# A nanobody interface with a DUF2007 domain-containing protein

The starting design is a nanobody directed at a DUF2007 domain-containing protein from Alphaproteobacteria.

Target sequence: MKEVLRTNDPVKLSYAQSLLRDADIEPIVLDQGMSSMYGGGLPMIRARIMVIDEDAWRAGELLAELREDEA

Starting nanobody: QVQLVESGGGLVQAGGSLRLSCAASESISSLNILGWFRQAPGPEREFVATISVRSGRLYYRNSVKGRFTISRDNAKNTVYLQMNNMKPEDTAVYYCAALRRSSSNSGTSKFYWGQGTQVTVSS

Backbone model:
């Protein structure tokens, strides 16, 4: 599995899942409970969207502009 | 900060059409995502239509596909939502939204929002 988005913004998380499902890519969300427990505001604890390896390239293209600039 | 100002909302009969406009305070070609979300009373804000600025791809919520069209005019820094064949379930406050690469003190990108414009579809 590969990570295609990491965010503590619940709007970005919901939007990304909708985009992936519309493209027939199943999103798997990890650490959402941890992010929600801290109110989604802690920068070091963010929900992650994972997809199977076969979908990673297409998912990356769909979500490219949602990704935070890592430098 | 991205400032967004919506206009064009109002009252329309079912089956009618309405066009929303959103003027942005900075060049829309420099943004990551541009589009429209809506919020009916009680429910959370839901995506309606968005533009991936770099690729030019358009995305629509399934319930509006074929009825709504998003577009933009880079020279006017404006994004539009043409809403046709409107239904009572389209009634909501419509928000213009933009995602900008973060240069903020948090280092994270997030959506910026306009003040919203009410759209009401009577049956």
């Amino acid at each position: 599995m590969k990570e295609v988005l990491r965010t503590n913004d619940p709007v970005k998380l919901s939007y990304a899942q909708s985009l992936l499902r519309d493209a027939d890519i199943e999103p798997i969300v990890l650490d959402q409970g941890m992010s929600s427990m801290y109110g989604g505001g802690l920068p070091m604890i963010r929900a992650r969207i994972m997809v199977i390896d076969e979908d990673a390239w297409r998912a990356g293209e769909l979500l490219a502009e949602l990704r935070e600039d890592e430098a | 900060q991205v400032q967004l100002v919506e206009s064009g909302g109002g009252l329309v009969q079912a089956g009618g059409s309405l066009r929303l406009s959103c003027a942005a305070s900075e060049s829309i070609s420099s943004l990551n995502i541009l589009g429209w979300f809506r919020q009916a009373p009680g429910p959370e804000r839901e995506f309606v239509a968005t533009i991936s600025v770099r690729s030019g791809r358009l995305y629509y919520r399934n319930s509006v596909k074929g009825r709504f069209t998003i577009s933009r005019d880079n020279a006017k820094n404006t994004v539009y939502l043409q809403m046709n064949n409107m239904k009572p379930e389209d009634t909501a406050v419509y928000y213009c939204a933009a995602l900008r690469r973060s240069s903020s003190n948090s280092g994270t990108s997030k959506f910026y929002w306009g003040q919203g414009t009410q759209v009401t579809v009577s049956s």

Residues are numbered sequentially along each chain, not by an antibody convention. All structures and binding changes described here are computed, and none is a laboratory measurement.

The nanobody lies across two helical stretches of the target. Its Phe37, Phe47 and Thr50 gather around target Tyr15, while Phe111 and Trp113 cover target Val11. CDR1 and CDR2 meet target Glu65, and CDR3 reaches Lys12, Leu66, Glu68 and Asp69. Each variant is compared with the parent sequence, the best design up to that point.

## The surface around target Tyr15 and Leu66

The Ile33Trp mutation in CDR1 is predicted to be strongly destabilizing for binding. Ile33 packs against target Tyr15 and Glu65, whereas the tryptophan variant cannot be placed reliably on the target. The indole is probably too large for the space between them.

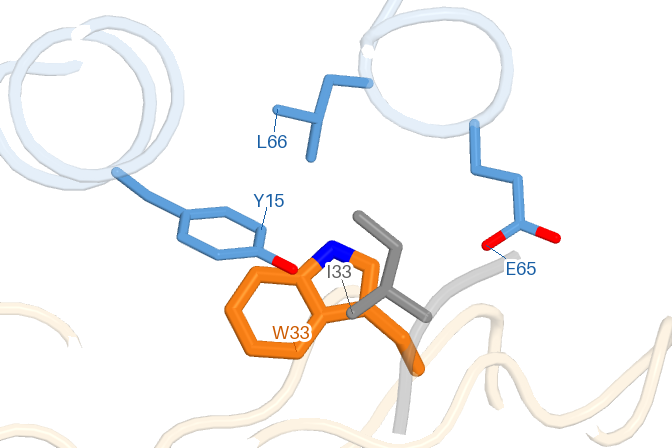
Ile33Trp near target Tyr15, Glu65 and Leu66, with the old side chain in gray, the new one in orange and target residues in blue. Only one of the repeated predictions is pictured each time, with dashes for its possible hydrogen bonds; the text follows the consensus of the predictions, so the two can differ.

With Tyr59Val introduced in CDR2, predicted affinity holds steady. Tyrosine touches target Leu19 and Leu62, and the shorter valine retains only Leu19. The reach to Leu62 appears dispensable, but without a gain the parent sequence keeps Tyr59.

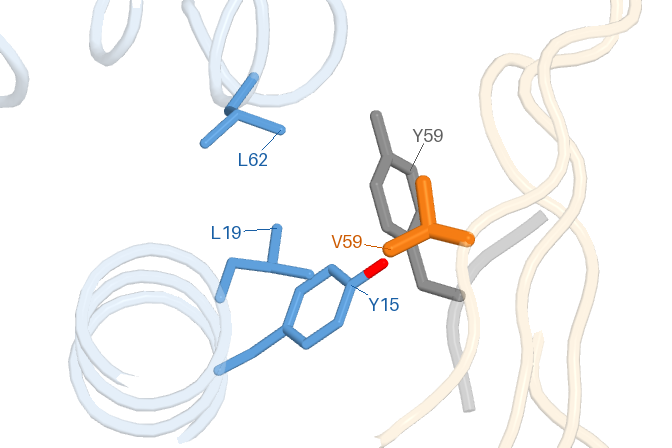
Tyr59Val beside target Tyr15, Leu19 and Leu62.

With Phe111Tyr in place in CDR3, the binder is predicted to underperform the parent sequence. Phe111 rests on target Val11, Lys12 and Leu66, and the variant has no dependable pose. The added hydroxyl may be costly to bury among these aliphatic groups.

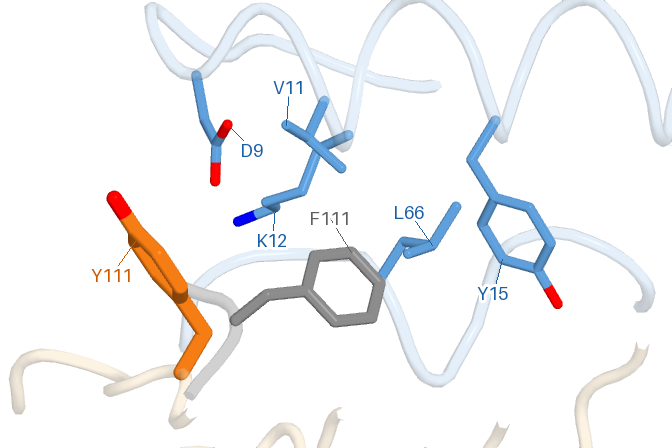
Phe111Tyr, overlaid on the earlier design's pose, with target Asp9, Val11, Lys12, Tyr15 and Leu66.

## The loop at target Asp69 and the helical face

Gly107Arg in CDR3 is stabilizing for the modelled complex. Glycine only grazes target Asp69, whereas arginine packs against it, although without a salt bridge. Elsewhere, binder Phe47 gains target Leu19 and binder Asn62 gains Asp22, while the Phe37 contact with target Val11 and the Lys65 salt bridge to target Asp22 disappear. The benefit may owe as much to this resettling, or to replacing a flexible glycine, as to arginine itself. Arg107 joins the parent sequence.

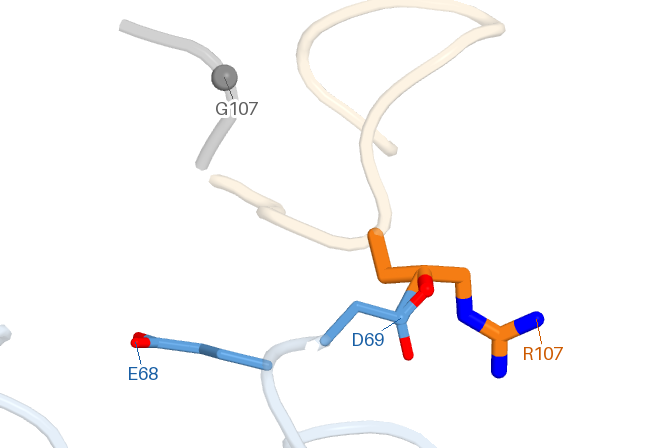
Gly107Arg near target Glu68 and Asp69, with the old binder superposed on the new pose.

When Thr50Trp is introduced in CDR2, predicted affinity falls sharply. Thr50 both hydrogen-bonds to target Tyr15 and packs against it, and no credible arrangement emerges with tryptophan. The large ring removes the threonine hydroxyl and probably competes for the space that Tyr15 occupies.

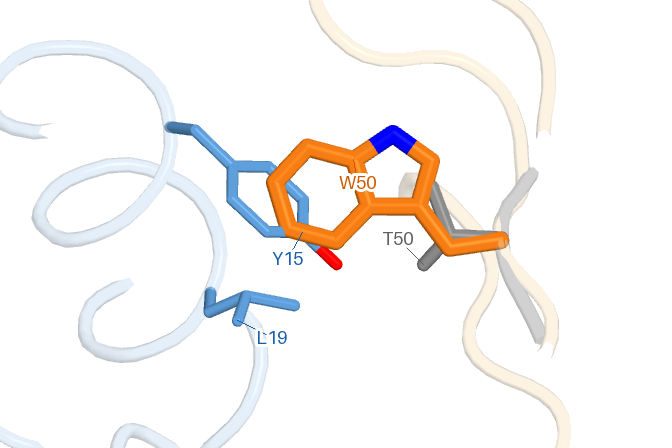
Thr50Trp beside target Tyr15 and Leu19.

Carrying Asn32Leu in CDR1 and Ser55Arg in CDR2, the binder is predicted to outperform the parent sequence. In the parent, both positions only brush target Glu65. Leu32 now packs against it, and Arg55 forms a salt bridge with it and a hydrogen bond to the backbone of target Glu61. Binder Leu99 also gains contact with Glu65, and Asn62 bonds to the target Asp22 backbone, although Arg107 loses its packing on Asp69. Nonpolar cover and a positive charge both plausibly suit an exposed glutamate, but their contributions cannot be separated here. Both mutations are carried forward.

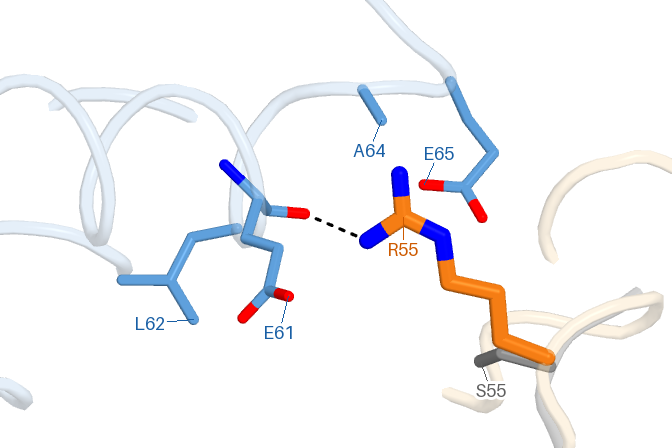
Ser55Arg with target Glu61, Leu62, Ala64 and Glu65.

The predicted effect of Phe111Met is a large destabilization. Phenylalanine spans target Val11, Lys12 and Leu66, but methionine makes no persistent contact. Hydrophobicity alone therefore seems insufficient. Together with the tyrosine result, this suggests a preference for a flat, rigid and wholly nonpolar ring.

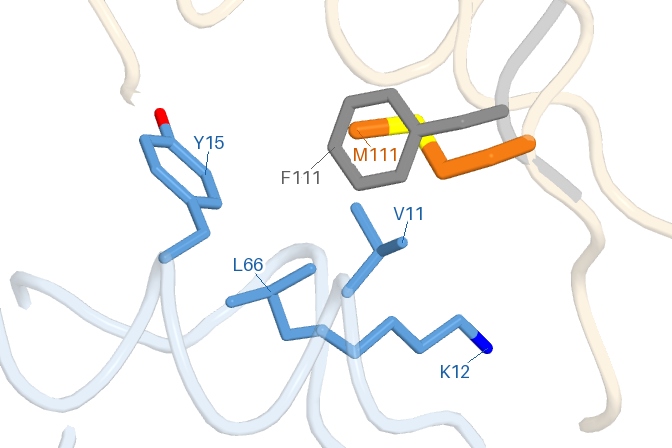
Phe111Met among target Val11, Lys12, Tyr15 and Leu66.

With Ser52Pro in CDR2 and Thr108Val in CDR3 introduced together, computed affinity drops steeply. Ser52 hydrogen-bonds to target Glu65, while Thr108 scarcely reaches Glu68. The variant yields no trustworthy pose. Proline is the likelier cause, since it removes a hydroxyl and constrains the backbone, but the pair does not isolate it.

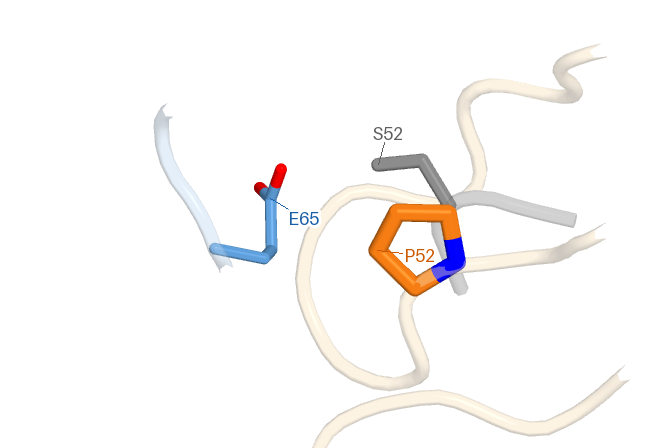
Ser52Pro next to target Glu65.

With Thr50Tyr in place, the binder is expected to fall far short of the parent sequence. The packing and hydrogen bond between Thr50 and target Tyr15 give way to an uncertain placement of the whole binder. Tyrosine has a hydroxyl, but carries it much farther from the backbone. As with tryptophan, the simplest inference is that an aromatic ring does not fit.

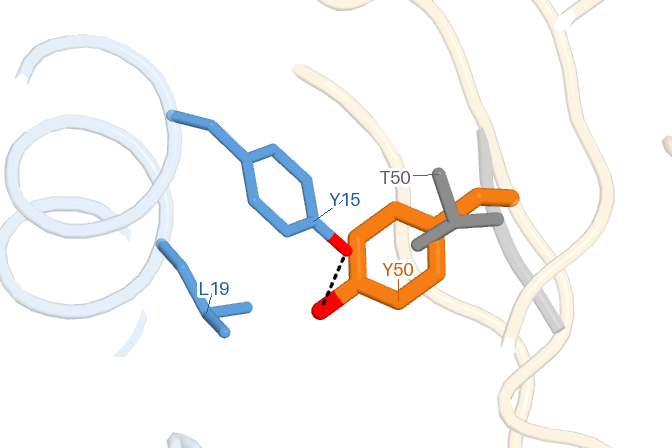
Thr50Tyr beside target Tyr15 and Leu19.

## Target Glu65 and its surroundings

Ile33Tyr is strongly destabilizing in the prediction. In the current parent sequence, Ile33 packs against target Glu65 and Leu66. Tyrosine preserves this and adds a hydrogen bond to the target Leu62 backbone. Binder Arg107 picks up Asp69 and Phe111 picks up Tyr15, while Leu99 loses Glu65. These contacts do not explain so large a loss, although crowding would agree with the tryptophan result.

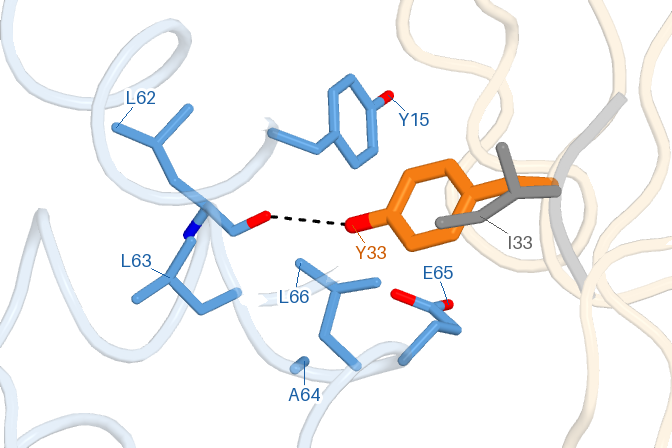
Ile33Tyr with target Tyr15 and the stretch from Leu62 to Leu66.

Introducing Ser52Pro with the CDR3 mutation Ser109Lys greatly lowers predicted affinity. In the parent, Ser52 bonds to target Glu65, and Ser109 bonds to target Lys12 through both backbone and side chain. The variant has no well-defined binding mode. Lysine would bring a positive charge close to Lys12, but proline is common to both poorly scoring pairs, so either mutation could be responsible.

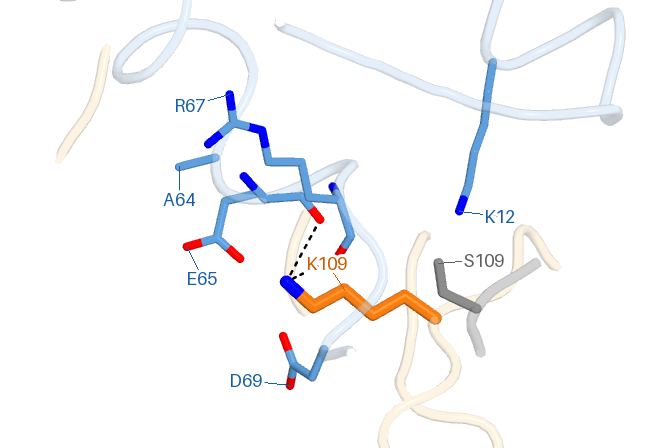
Ser109Lys near target Lys12, Ala64, Glu65, Arg67 and Asp69.

The Ser52Asn variant is predicted to bind less well than the parent sequence. The serine hydrogen bond to target Glu65 is lost, and asparagine makes only glancing contact. Its longer amide side chain apparently supplies neither a well-aimed bond nor close packing in exchange.

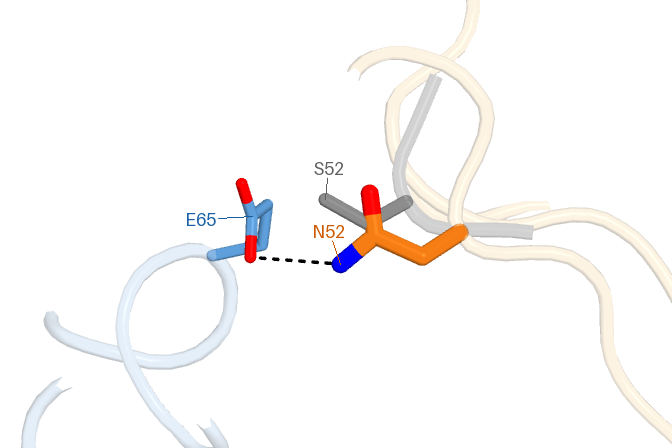
Ser52Asn next to target Glu65.

Arg107Ser is computed to be neutral for binding. In this parent, arginine lies only loosely against target Glu68 and Asp69, and serine is similarly distant from Asp69 and Glu70. The positive charge thus seems to add little here, despite the acidic surroundings. Arg107 is retained.

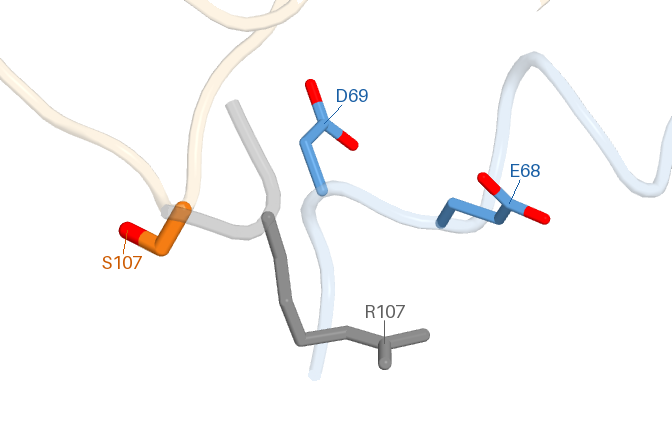
Arg107Ser near target Glu68 and Asp69.

With Leu32His introduced, the expected affinity falls. Both side chains pack against target Glu65, so the visible differences lie elsewhere. Binder Ser109 loses its side-chain bond to target Lys12, Phe111 loses Leu66, and Asn62 shifts its bond from the backbone of Asp22 to the side chain. The polar ring may seat the binder differently and loosen CDR3.

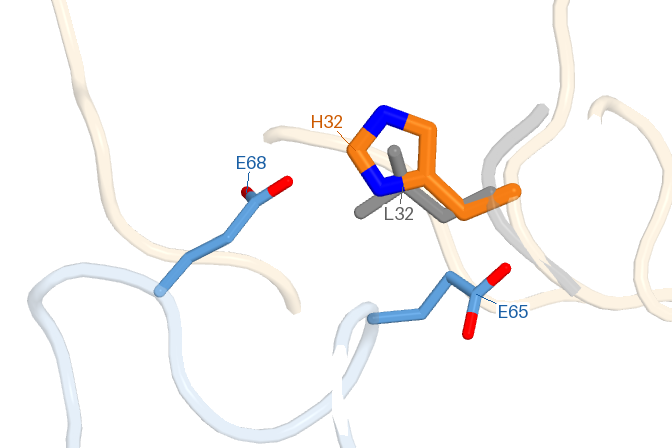
Leu32His beside target Glu65 and Glu68.

With Ser52Thr in place, the binder surpasses the parent sequence in predicted binding. Threonine packs against target Glu65 instead of hydrogen-bonding to it, and binder Arg107 comes to rest on target Asp69 and Ala71. The serine bond is therefore replaceable. Close fit by a compact side chain seems to matter more, which would also account for the asparagine result. Thr52 enters the parent sequence.

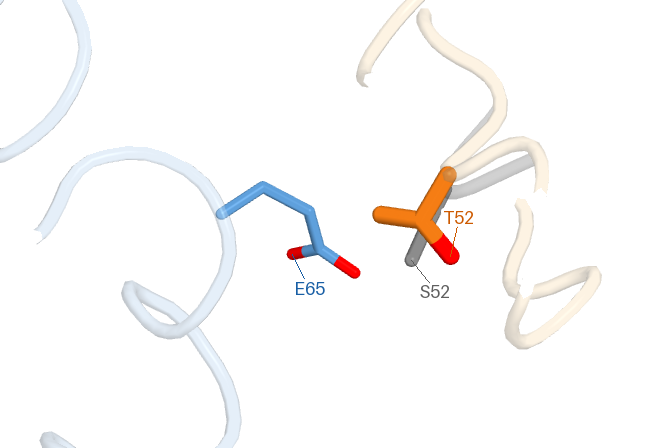
Ser52Thr next to target Glu65.

## The CDR3 edge and the acidic rim

The CDR3 pair Ser102Asp and Thr108Ile is predicted to be neutral. Position 102 has no lasting target contact as either serine or aspartate, and isoleucine gives up the marginal contact between Thr108 and target Glu68. Binder Phe111 gains target Tyr15 without evident benefit. Both mutated positions appear peripheral, and the parent sequence is unchanged.

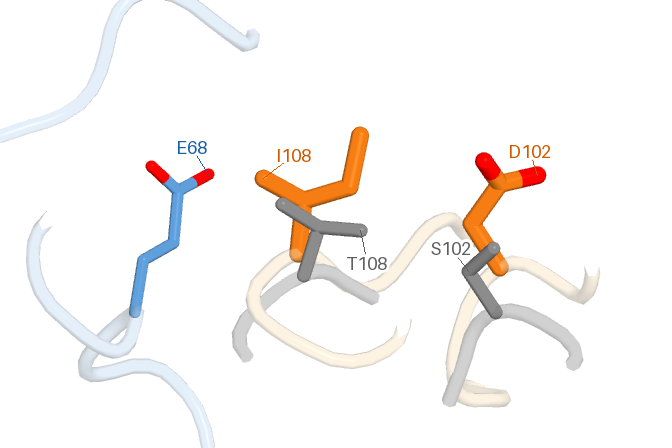
Thr108Ile and Ser102Asp, with target Glu68.

When Thr108Ile is combined with Ser109Thr, modelled affinity stays level. Ile108 again stands clear of the target, while Thr109 reproduces the backbone and side-chain hydrogen bonds from Ser109 to target Lys12. Keeping a short hydroxyl side chain probably explains the tolerance. Neither mutation is adopted.

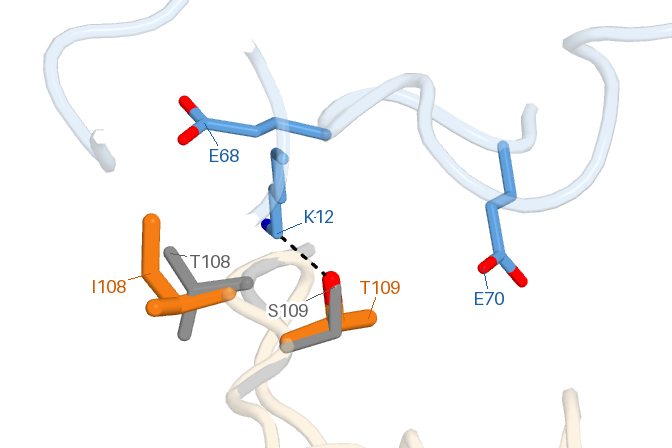
Ser109Thr and Thr108Ile near target Lys12, Glu68 and Glu70.

With Arg55Tyr and Arg107Lys in place, the binder is predicted to trail the parent sequence. Arg55 forms salt bridges with target Glu61 and Glu65 and bonds to the Glu61 backbone, whereas tyrosine has no stable contact. Lys107 exchanges packing on target Asp69 and Ala71 for a main-chain hydrogen bond with Asp69. Loss of the charge at position 55 is the more plausible cause, given the earlier tolerance of Ser107, but this variant does not isolate it.

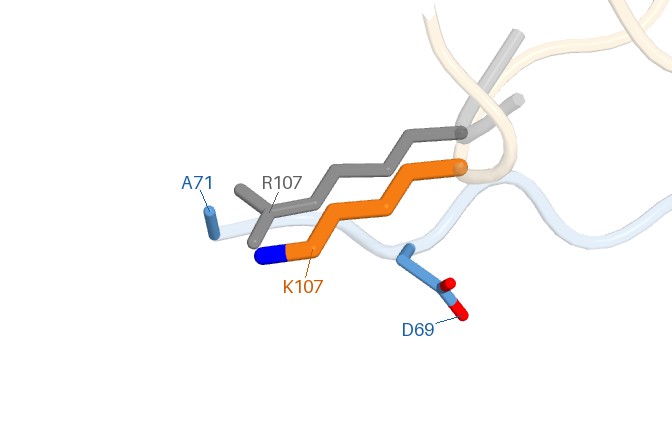
Arg107Lys beside target Asp69 and Ala71.

Ile33Arg is destabilizing for predicted binding. Isoleucine simply packs against target Glu65. Arginine forms a salt bridge with it, packs on Tyr15, and hydrogen-bonds to Tyr15 and the Leu62 backbone. Binder Phe37, Thr108 and Ser109 also gain contacts. However, Thr52 loses its packing on Glu65, and Arg55 loses its Glu65 salt bridge and its bond to the Glu61 backbone. Like the aromatic replacements, arginine may be too large here, making its contacts at the expense of its neighbors.

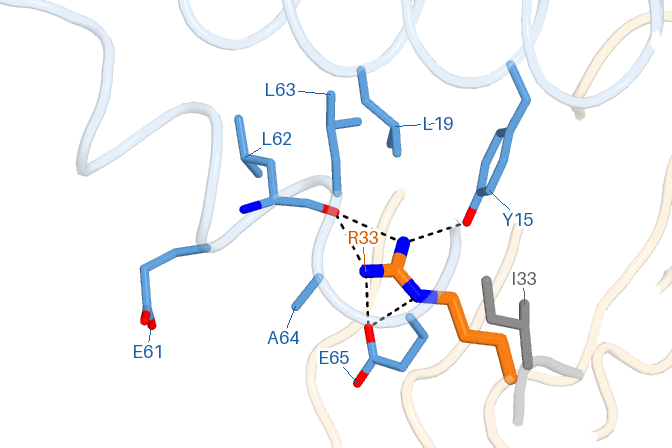
Ile33Arg with target Tyr15, Leu19 and the stretch from Glu61 to Glu65.

## What the target favors

The best design overall carries Asn32Leu, Ser52Thr, Ser55Arg and Gly107Arg. It is predicted to bind far better than the starting nanobody, although its modelled interface is only moderately certain.

Final nanobody: QVQLVESGGGLVQAGGSLRLSCAASESISSLLILGWFRQAPGPEREFVATITVRRGRLYYRNSVKGRFTISRDNAKNTVYLQMNNMKPEDTAVYYCAALRRSSSNSRTSKFYWGQGTQVTVSS

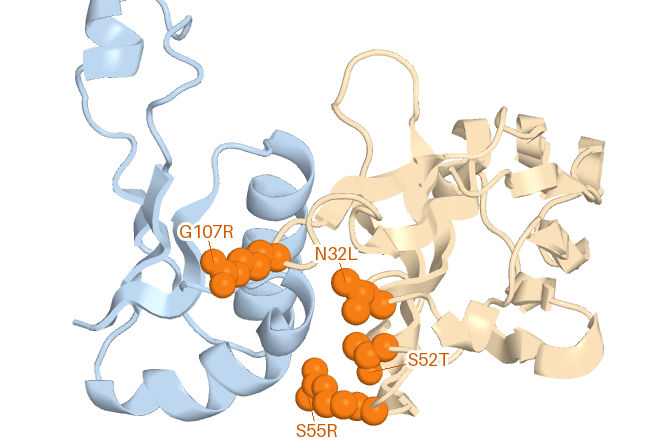
The final complex, with the target in pale blue, the binder in pale orange and side chains that differ from the start as orange spheres.

The predictions favor preserving the fit around target Val11, Lys12, Tyr15 and Leu66. On the binder, this means a small hydroxyl-bearing threonine at position 50 against Tyr15, and phenylalanine at 111 rather than tyrosine or methionine. Serine or threonine at 109 maintains the bonds to Lys12. Framework Phe37, Phe47 and Trp113 supply the surrounding packing, although they were not varied.

Around target Glu65, the predictions favor close packing by Leu32, Ile33 and Thr52, with Arg55 reaching both Glu61 and Glu65. Support for Arg55 comes only from paired mutations. Binder positions 59, 102, 107 and 108 appear more permissive, although arginine is preferred to glycine at 107.

The mutations to avoid, on these predictions, are large side chains at 33 and 50, histidine at 32, and asparagine or probably proline at 52. An added hydrogen bond or salt bridge is no assurance of better predicted binding, particularly when it displaces the contacts already around Glu65.